Researcher: The target is an SCP domain-containing protein from Selaginella moellendorffii: MALAVLAVGTNCATAQHIQAFLEAHNQERMQMGVPALHWDDEVAAYSLWWTNHQKDYESCAMRHSDGPYGENLFWGSPGKEWSPHDAVKSWVDEKQHFNYEGNSCAQMCGHYTQLVWRDSTKLGCATATCPNGDTLISCNYDPPGNYIGQRPF

The starting minibinder is: MKYFLKLSQIIRDPDGKYVYHLSVEEDDDDDDDDDEVLEYFQFDDDEEEEMQRLIRALQEELSQ

Predicted complex (target, then binder):
Amino acid sequence: MALAVLAVGTNCATAQHIQAFLEAHNQERMQMGVPALHWDDEVAAYSLWWTNHQKDYESCAMRHSDGPYGENLFWGSPGKEWSPHDAVKSWVDEKQHFNYEGNSCAQMCGHYTQLVWRDSTKLGCATATCPNGDTLISCNYDPPGNYIGQRPF
Amino acid sequence: MKYFLKLSQIIRDPDGKYVYHLSVEEDDDDDDDDDEVLEYFQFDDDEEEEMQRLIRALQEELSQ
């Protein structure tokens, strides 16, 4: 029971993980004048199910779940403890490529635009660490965002 | 050296067709605003099998 159970915080949504995901999302949403996301247990259970499915049956293959939510994914190579902050920061950093006036991207913005999507109200995220040490992180958003041609806010 | 991948989907129409964007990035431990983007790719929904083969190859290579 041992250490594996006590270390479960690495594979489930602890209060600290929930806070980290939410605060990082909502700090950016507040800056953009977009209402805060709220953690939703059903969306989080979906994210947990999907990340564990990919861990348990697909060797942490990075693949969208194609479910009813918007979805941001992150995969980190072995040898580092990748955190909620690491994933969300990488998604927020895409802001520099987003041109609001033209509703366009110079490179890649889709994680950022989903993160600040005004009409998304619920958030649920999960982290899984695979046996070889890599990490898969998933966040899901309800209602989904990122409809092409629509503005995130 | 540590690496990460990001994958997003953009909804092209209400029927659930997607455009996917994938980036490969090198983690920079010194807290720059940007990690270094090594490559990025775009795939349409009819290229999903090709995308998944590439992702698996990248994950394997970057796990060395």

Modeller: All structures and binding effects discussed here are computed, not measured.

Researcher: What does Lys6→Asp/Glu25→Phe do to the binder? Its Lys6 forms a salt bridge with target Glu94 and touches Ser90, Trp91 and His111, while its Glu25 has no steady contact.

Modeller: Predicted binding is weaker. Asp6 hydrogen-bonds to target Ser90 and Trp91, but puts a negative charge beside Glu94. Phe25 finds no partner, so the charge reversal is the likelier cause.

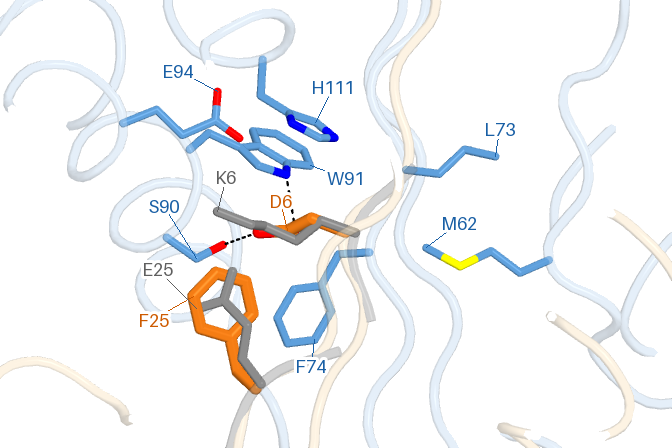
Lys6→Asp/Glu25→Phe near target Ser90, Trp91 and Glu94, with old side chains gray, new ones orange and target residues blue. Dashes in these pictures mark polar contacts in a single prediction; the text counts only contacts that most of the models share.

Researcher: And Ile10→Asn/Ser23→Met? Ile10 lies against target Asn146 and Ile148, and Ser23 against Met108.

Modeller: Expected affinity is about the same. Asn10 hydrogen-bonds to target Asn146, and Met23 also reaches Gln107. Position 10 seems not to need a hydrophobic side chain.

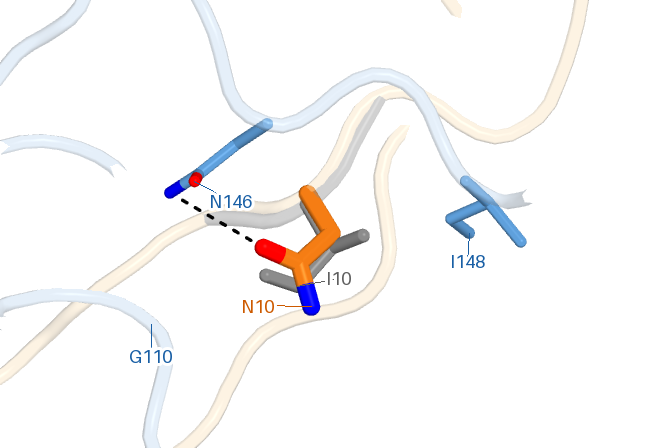
Ile10→Asn beside target Asn146 and Ile148.

Researcher: What about Ser23→Ala/Glu48→Arg? Ser23 touches target Met108, and helix residue Glu48 sits near the like-charged target Asp66.

Modeller: The pair is computed to be neutral. Ala23 keeps its contact and Arg48 forms a salt bridge with Asp66, perhaps one too exposed to water to add much.

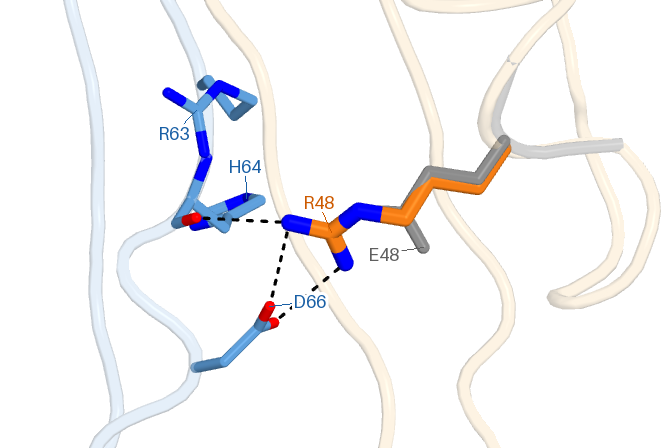
Glu48→Arg near target Arg63, His64 and Asp66.

Researcher: How does Phe4→Met/Asp34→Tyr fare? Phe4, on the first strand, rests against target Phe74, Trp82 and Ser90. Asp34 is near target Asp93.

Modeller: Predicted binding hardly changes. Met4 retains both aromatic partners, and Tyr34 lies against target Asp93 and Gln96. A long, flexible hydrophobic chain can apparently stand in for the ring.

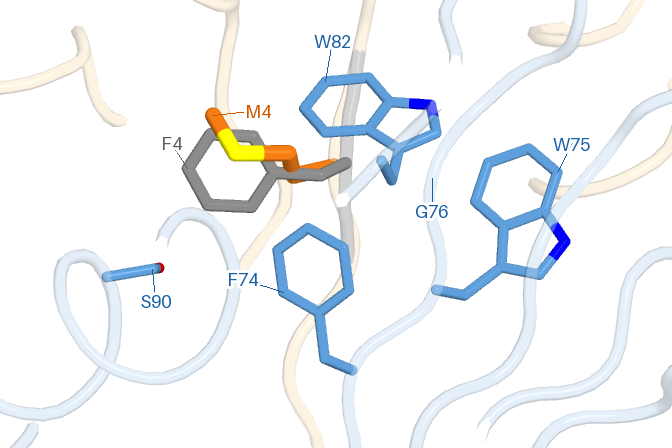
Phe4→Met beside target Phe74, Trp82 and Ser90.

Researcher: Consider Lys6→Leu/Gln9→Met/Ile11→Leu/Gln52→His. Lys6 pairs with target Glu94, Gln9 touches His64 and Asn146, Ile11 makes backbone bonds with Asn146 and Ile148, and Gln52 bonds to Met62's backbone.

Modeller: This mutant is expected to reduce affinity. His52 bonds to target Arg63 instead, the salt bridge disappears, and binder positions 7, 9 and 11 lose backbone bonds. That suggests looser pairing along the strand and loop, though no single replacement can be blamed.

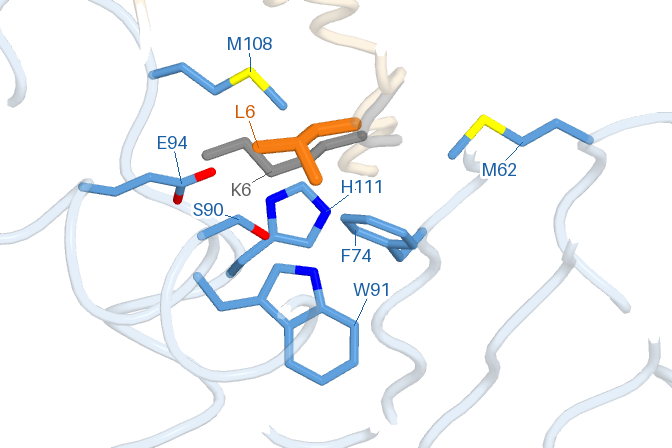
Lys6→Leu near target Ser90, Glu94 and His111.

Researcher: What of Phe4→Leu/Tyr18→Asn/Asp34→His/Gln59→Phe? Phe4 meets target Phe74 and Trp82, Tyr18 grazes Asp66, and Asp34 neighbors Asp93. Helix residue Gln59 bonds to the backbone of target Cys60 and Met62.

Modeller: Predicted binding is much weaker. Leu4 keeps the aromatic contacts, Asn18 has no steady partner, and His34 bonds to target Gln96. Phe59 touches Cys60 and Trp75 but cannot make the amide's hydrogen bonds, plausibly part of the cost.

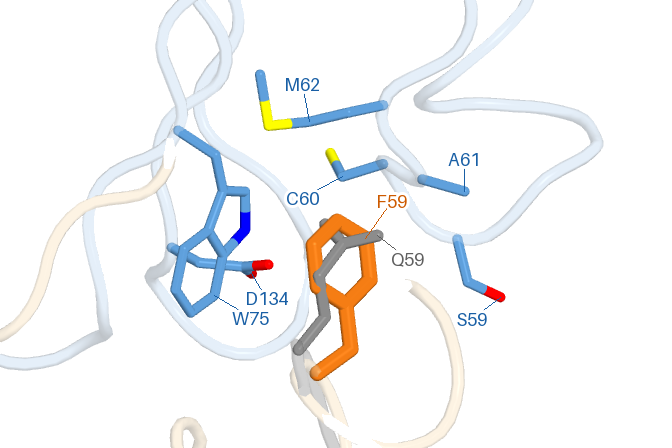
Gln59→Phe near target Cys60, Met62 and Trp75.

Researcher: And Phe4→Asp/His21→Tyr/Gln52→His/Leu62→Ala? The old residues touch the target's Phe74 and Trp82, Met108, Met62 and Arg63, and Trp75, respectively.

Modeller: The set is computed to be strongly unfavorable. Most partners remain, but Asp4 places a charge against aromatic rings, and Ala62 offers target Trp75 less surface. Both could weaken hydrophobic packing.

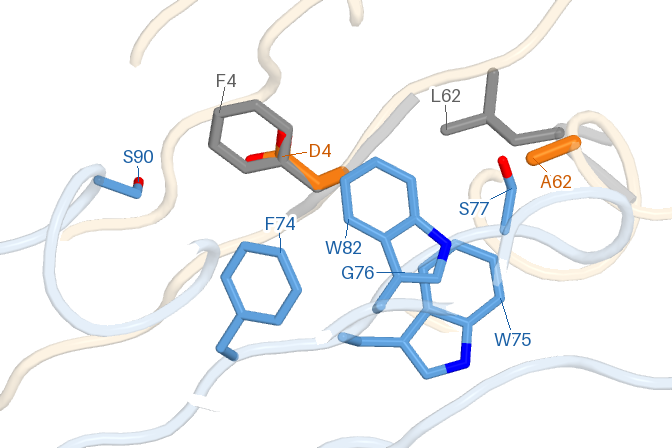
Phe4→Asp/Leu62→Ala near target Phe74, Trp75 and Trp82.

Researcher: What happens with Ile11→Gln/Gln59→Met? Ile11 pairs with the backbone of target Asn146 and Ile148, and Gln59 bonds to that of Cys60 and Met62.

Modeller: Expected affinity falls. Gln11 preserves its backbone bonds, whereas Met59 keeps only packing contacts. As with phenylalanine there, the missing hydrogen bonds are a likely explanation.

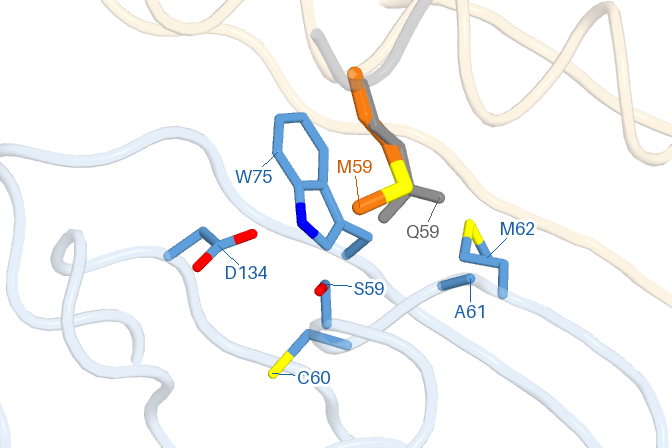
Gln59→Met near target Cys60, Ala61 and Met62.

Researcher: How about Leu5→Met/Ser8→Asp/Ser23→Gly/Tyr40→Glu? Leu5 contacts target Met62 and Trp75, Ser8 contacts Gly110 and His111, Ser23 meets Met108, and Tyr40 meets Gln107.

Modeller: This combination is expected to enhance affinity, and it becomes the parent. Met5 keeps leucine's contacts, while Gly23 nearly lets go. Asp8 adds hydrogen bonds to target His64 and the Gly110 backbone, and Glu40 bonds to the Met108 backbone. These polar links may share the credit.

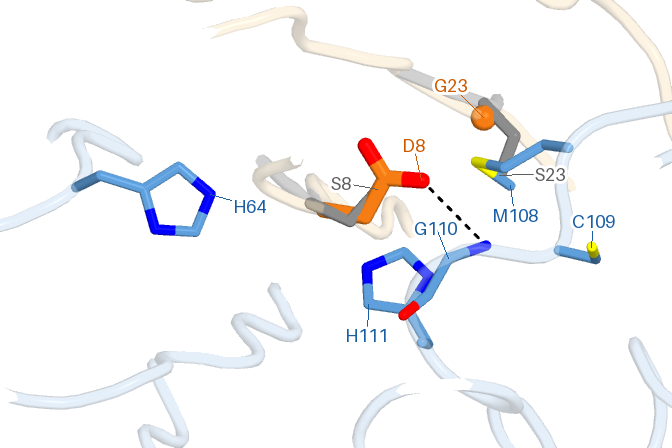
Ser8→Asp/Ser23→Gly near target His64, Met108, Gly110 and His111.

Researcher: On that parent, what does Lys2→Glu/Gln9→Ile/Val19→Phe/Glu48→Arg do? Lys2 lies along target Pro78 to Lys80 and Trp82. Gln9 now bonds to Asp66, which Glu48 also neighbors, and Val19 brushes Ile148.

Modeller: Predicted binding is far weaker, and the binder cannot be placed reliably, so there are no contacts to interpret. Arg48 appeared earlier in a neutral mutant, which casts suspicion on the other replacements.

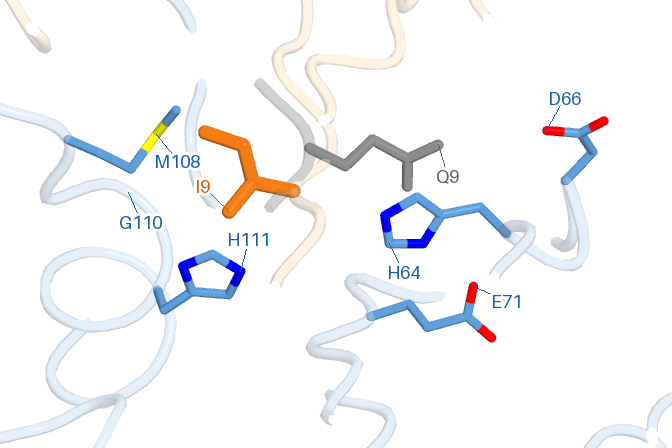
Gln9→Ile near target His64, Asp66 and Glu71.

Researcher: And Asp8→Glu/Ile55→Leu? Asp8 bonds to target His64, Gly110 and His111, and Ile55 rests on Met62.

Modeller: Though chemically conservative, the pair is expected to reduce affinity sharply. Glu8 loses the His64 bond and brings its charge near target Glu94, so the extra length may hurt. Leu55 still touches Met62, but its different shape could contribute.

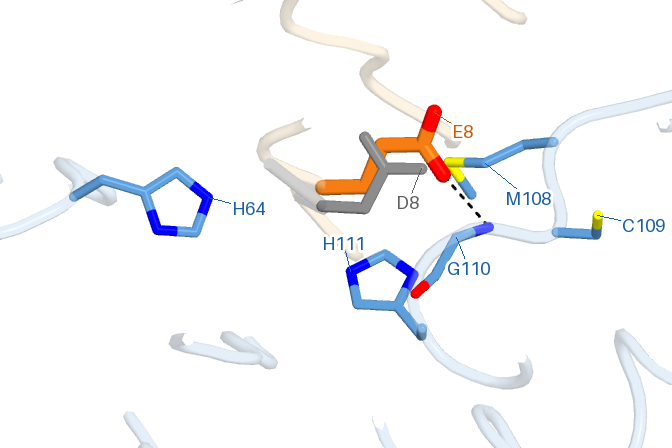
Asp8→Glu near target His64, Gly110 and His111.

Researcher: What about Phe4→Gln/Met5→Ile/Asp27→Met/Leu62→Pro? Phe4 contacts target Phe74 and Trp82, Met5 and Leu62 both touch Trp75, and Asp27 forms a salt bridge with Lys80.

Modeller: The result is computed to be highly unfavorable. Ile5 keeps its contacts, and Met27 lies against target Lys80 and Trp82. Gln4 bonds to Ser90 but is polar for this aromatic patch, while Pro62 loses Trp75 and may distort the binder's helix.

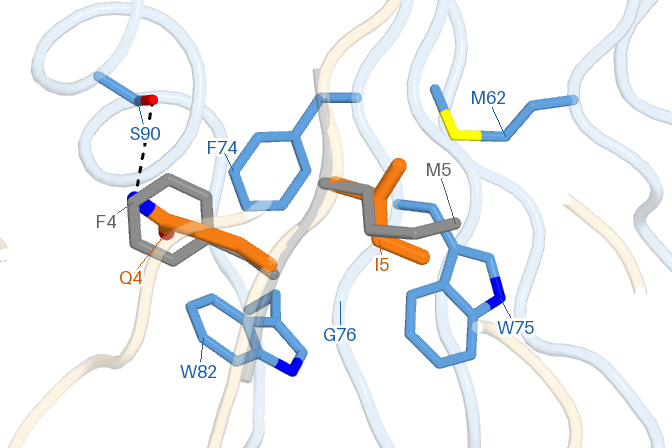
Phe4→Gln/Met5→Ile near target Phe74, Trp75 and Trp82.

Researcher: How does Asp27→Tyr/Asp35→Asn fare? Asp27 pairs with target Lys80 and touches Trp82, while Asp35 sits near target Asp93.

Modeller: Predicted binding is stronger, making this the new parent. Tyr27 gives up the salt bridge but lies against Lys80 and Trp82. Asn35 removes a like-charge pairing, and binder Asp32 now engages target Lys89. Aromatic packing and reduced repulsion could both help.

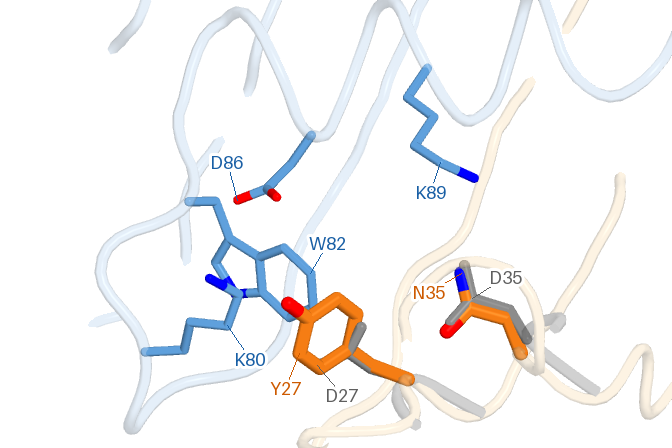
Asp27→Tyr/Asp35→Asn near target Lys80, Trp82 and Lys89.

Researcher: Consider Tyr3→Arg/Ile10→Arg/Asp32→Glu/Glu48→Arg. Tyr3 bonds to target Ser77 through its backbone, Ile10 touches Asn146 and Ile148, Asp32 pairs with Lys89, and Glu48 is near Asp66.

Modeller: Expected affinity stays roughly level. Arg3 and Arg10 keep the old contacts. Glu32 trades its salt bridge for a hydrogen bond to target His85, and Arg48 again pairs with Asp66. These positions appear tolerant, although effects could be canceling.

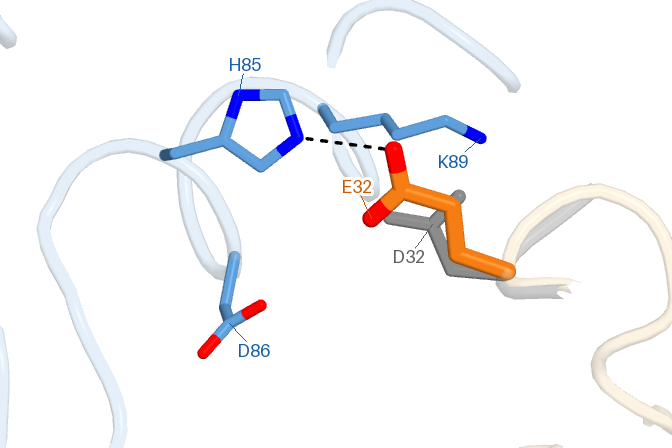
Asp32→Glu near target His85, Asp86 and Lys89.

Researcher: What of Lys6→Thr/Asp8→Ser/Gln9→Glu/Ile11→Gln? Lys6 pairs with target Glu94, Asp8 bonds to His64 and Gly110, Gln9 to Asp66, and Ile11 to Asn146 and Ile148.

Modeller: These replacements are computed to be unfavorable. Gln11 holds its backbone bonds, but Thr6 loses the salt bridge and Ser8 both of those hydrogen bonds. Glu9 faces the acidic target residues Asp66 and Glu71, probably adding repulsion.

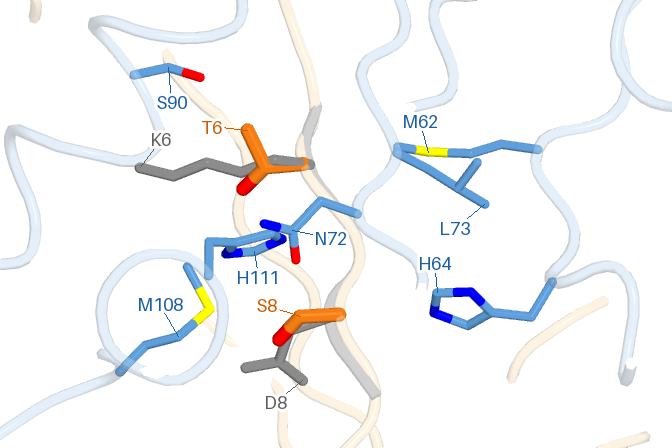
Lys6→Thr/Asp8→Ser near target His64, Ser90 and His111.

Researcher: And Lys6→Glu/Asp8→Ser/Glu40→Tyr/Gln52→Asn? Lys6 pairs with target Glu94, while Asp8, Glu40 and Gln52 bond to the backbone of target Gly110, Met108 and Met62, respectively.

Modeller: Predicted binding weakens. Tyr40 bonds to target Gln107 instead, Ser8 and Asn52 lose those bonds, and Glu6 sets like charge against Glu94. Every mutant lacking Lys6 fares worse, which suggests it matters, although it never changes alone.

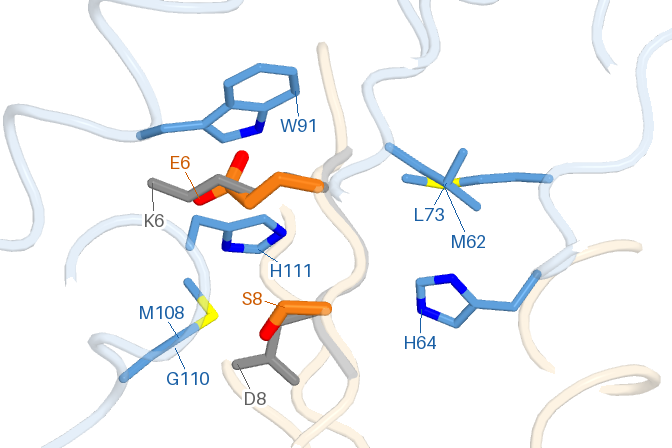
Lys6→Glu/Asp8→Ser near target His64, Trp91 and His111.

Researcher: Which design comes out best overall?

Modeller: The current parent, carrying Leu5→Met/Ser8→Asp/Ser23→Gly/Asp27→Tyr/Asp35→Asn/Tyr40→Glu. Its modelled interface is confident, and predicted binding is stronger than at the start: MKYFMKLDQIIRDPDGKYVYHLGVEEYDDDDDDDNEVLEEFQFDDDEEEEMQRLIRALQEELSQ

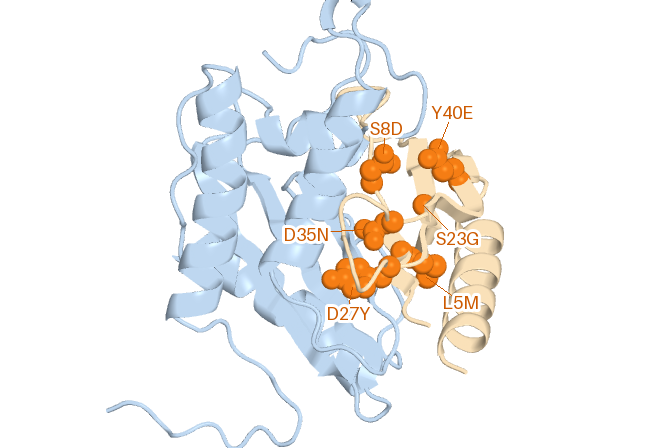
The final complex, with the target pale blue, the binder pale orange and side chains that differ from the start as orange spheres.

Researcher: So what does this target want from a binder?

Modeller: The predictions favor a strand and loop, binder positions 3 to 11, whose backbone pairs with target Ser77, Trp75, Leu73, Asn146 and Ile148. Along it, they favor phenylalanine or methionine at 4 against the aromatic patch, hydrophobic side chains at 5 and 7, lysine at 6 facing Glu94, a short aspartate at 8 and a neutral amide at 9.

In the helix, they favor glutamines at 52 and 59 to bond with the target's backbone, and leucine at 62 against target Trp75. Tyrosine at 27, asparagine at 35 and glutamate at 40 accompany predicted gains, while positions 10, 23 and 48 look permissive.

They disfavor acids at 6 or 9, glutamate at 8, polar residues at 4, nonpolar ones at 59, and alanine or proline at 62. Because replacements always come in groups, each of these preferences is an inference.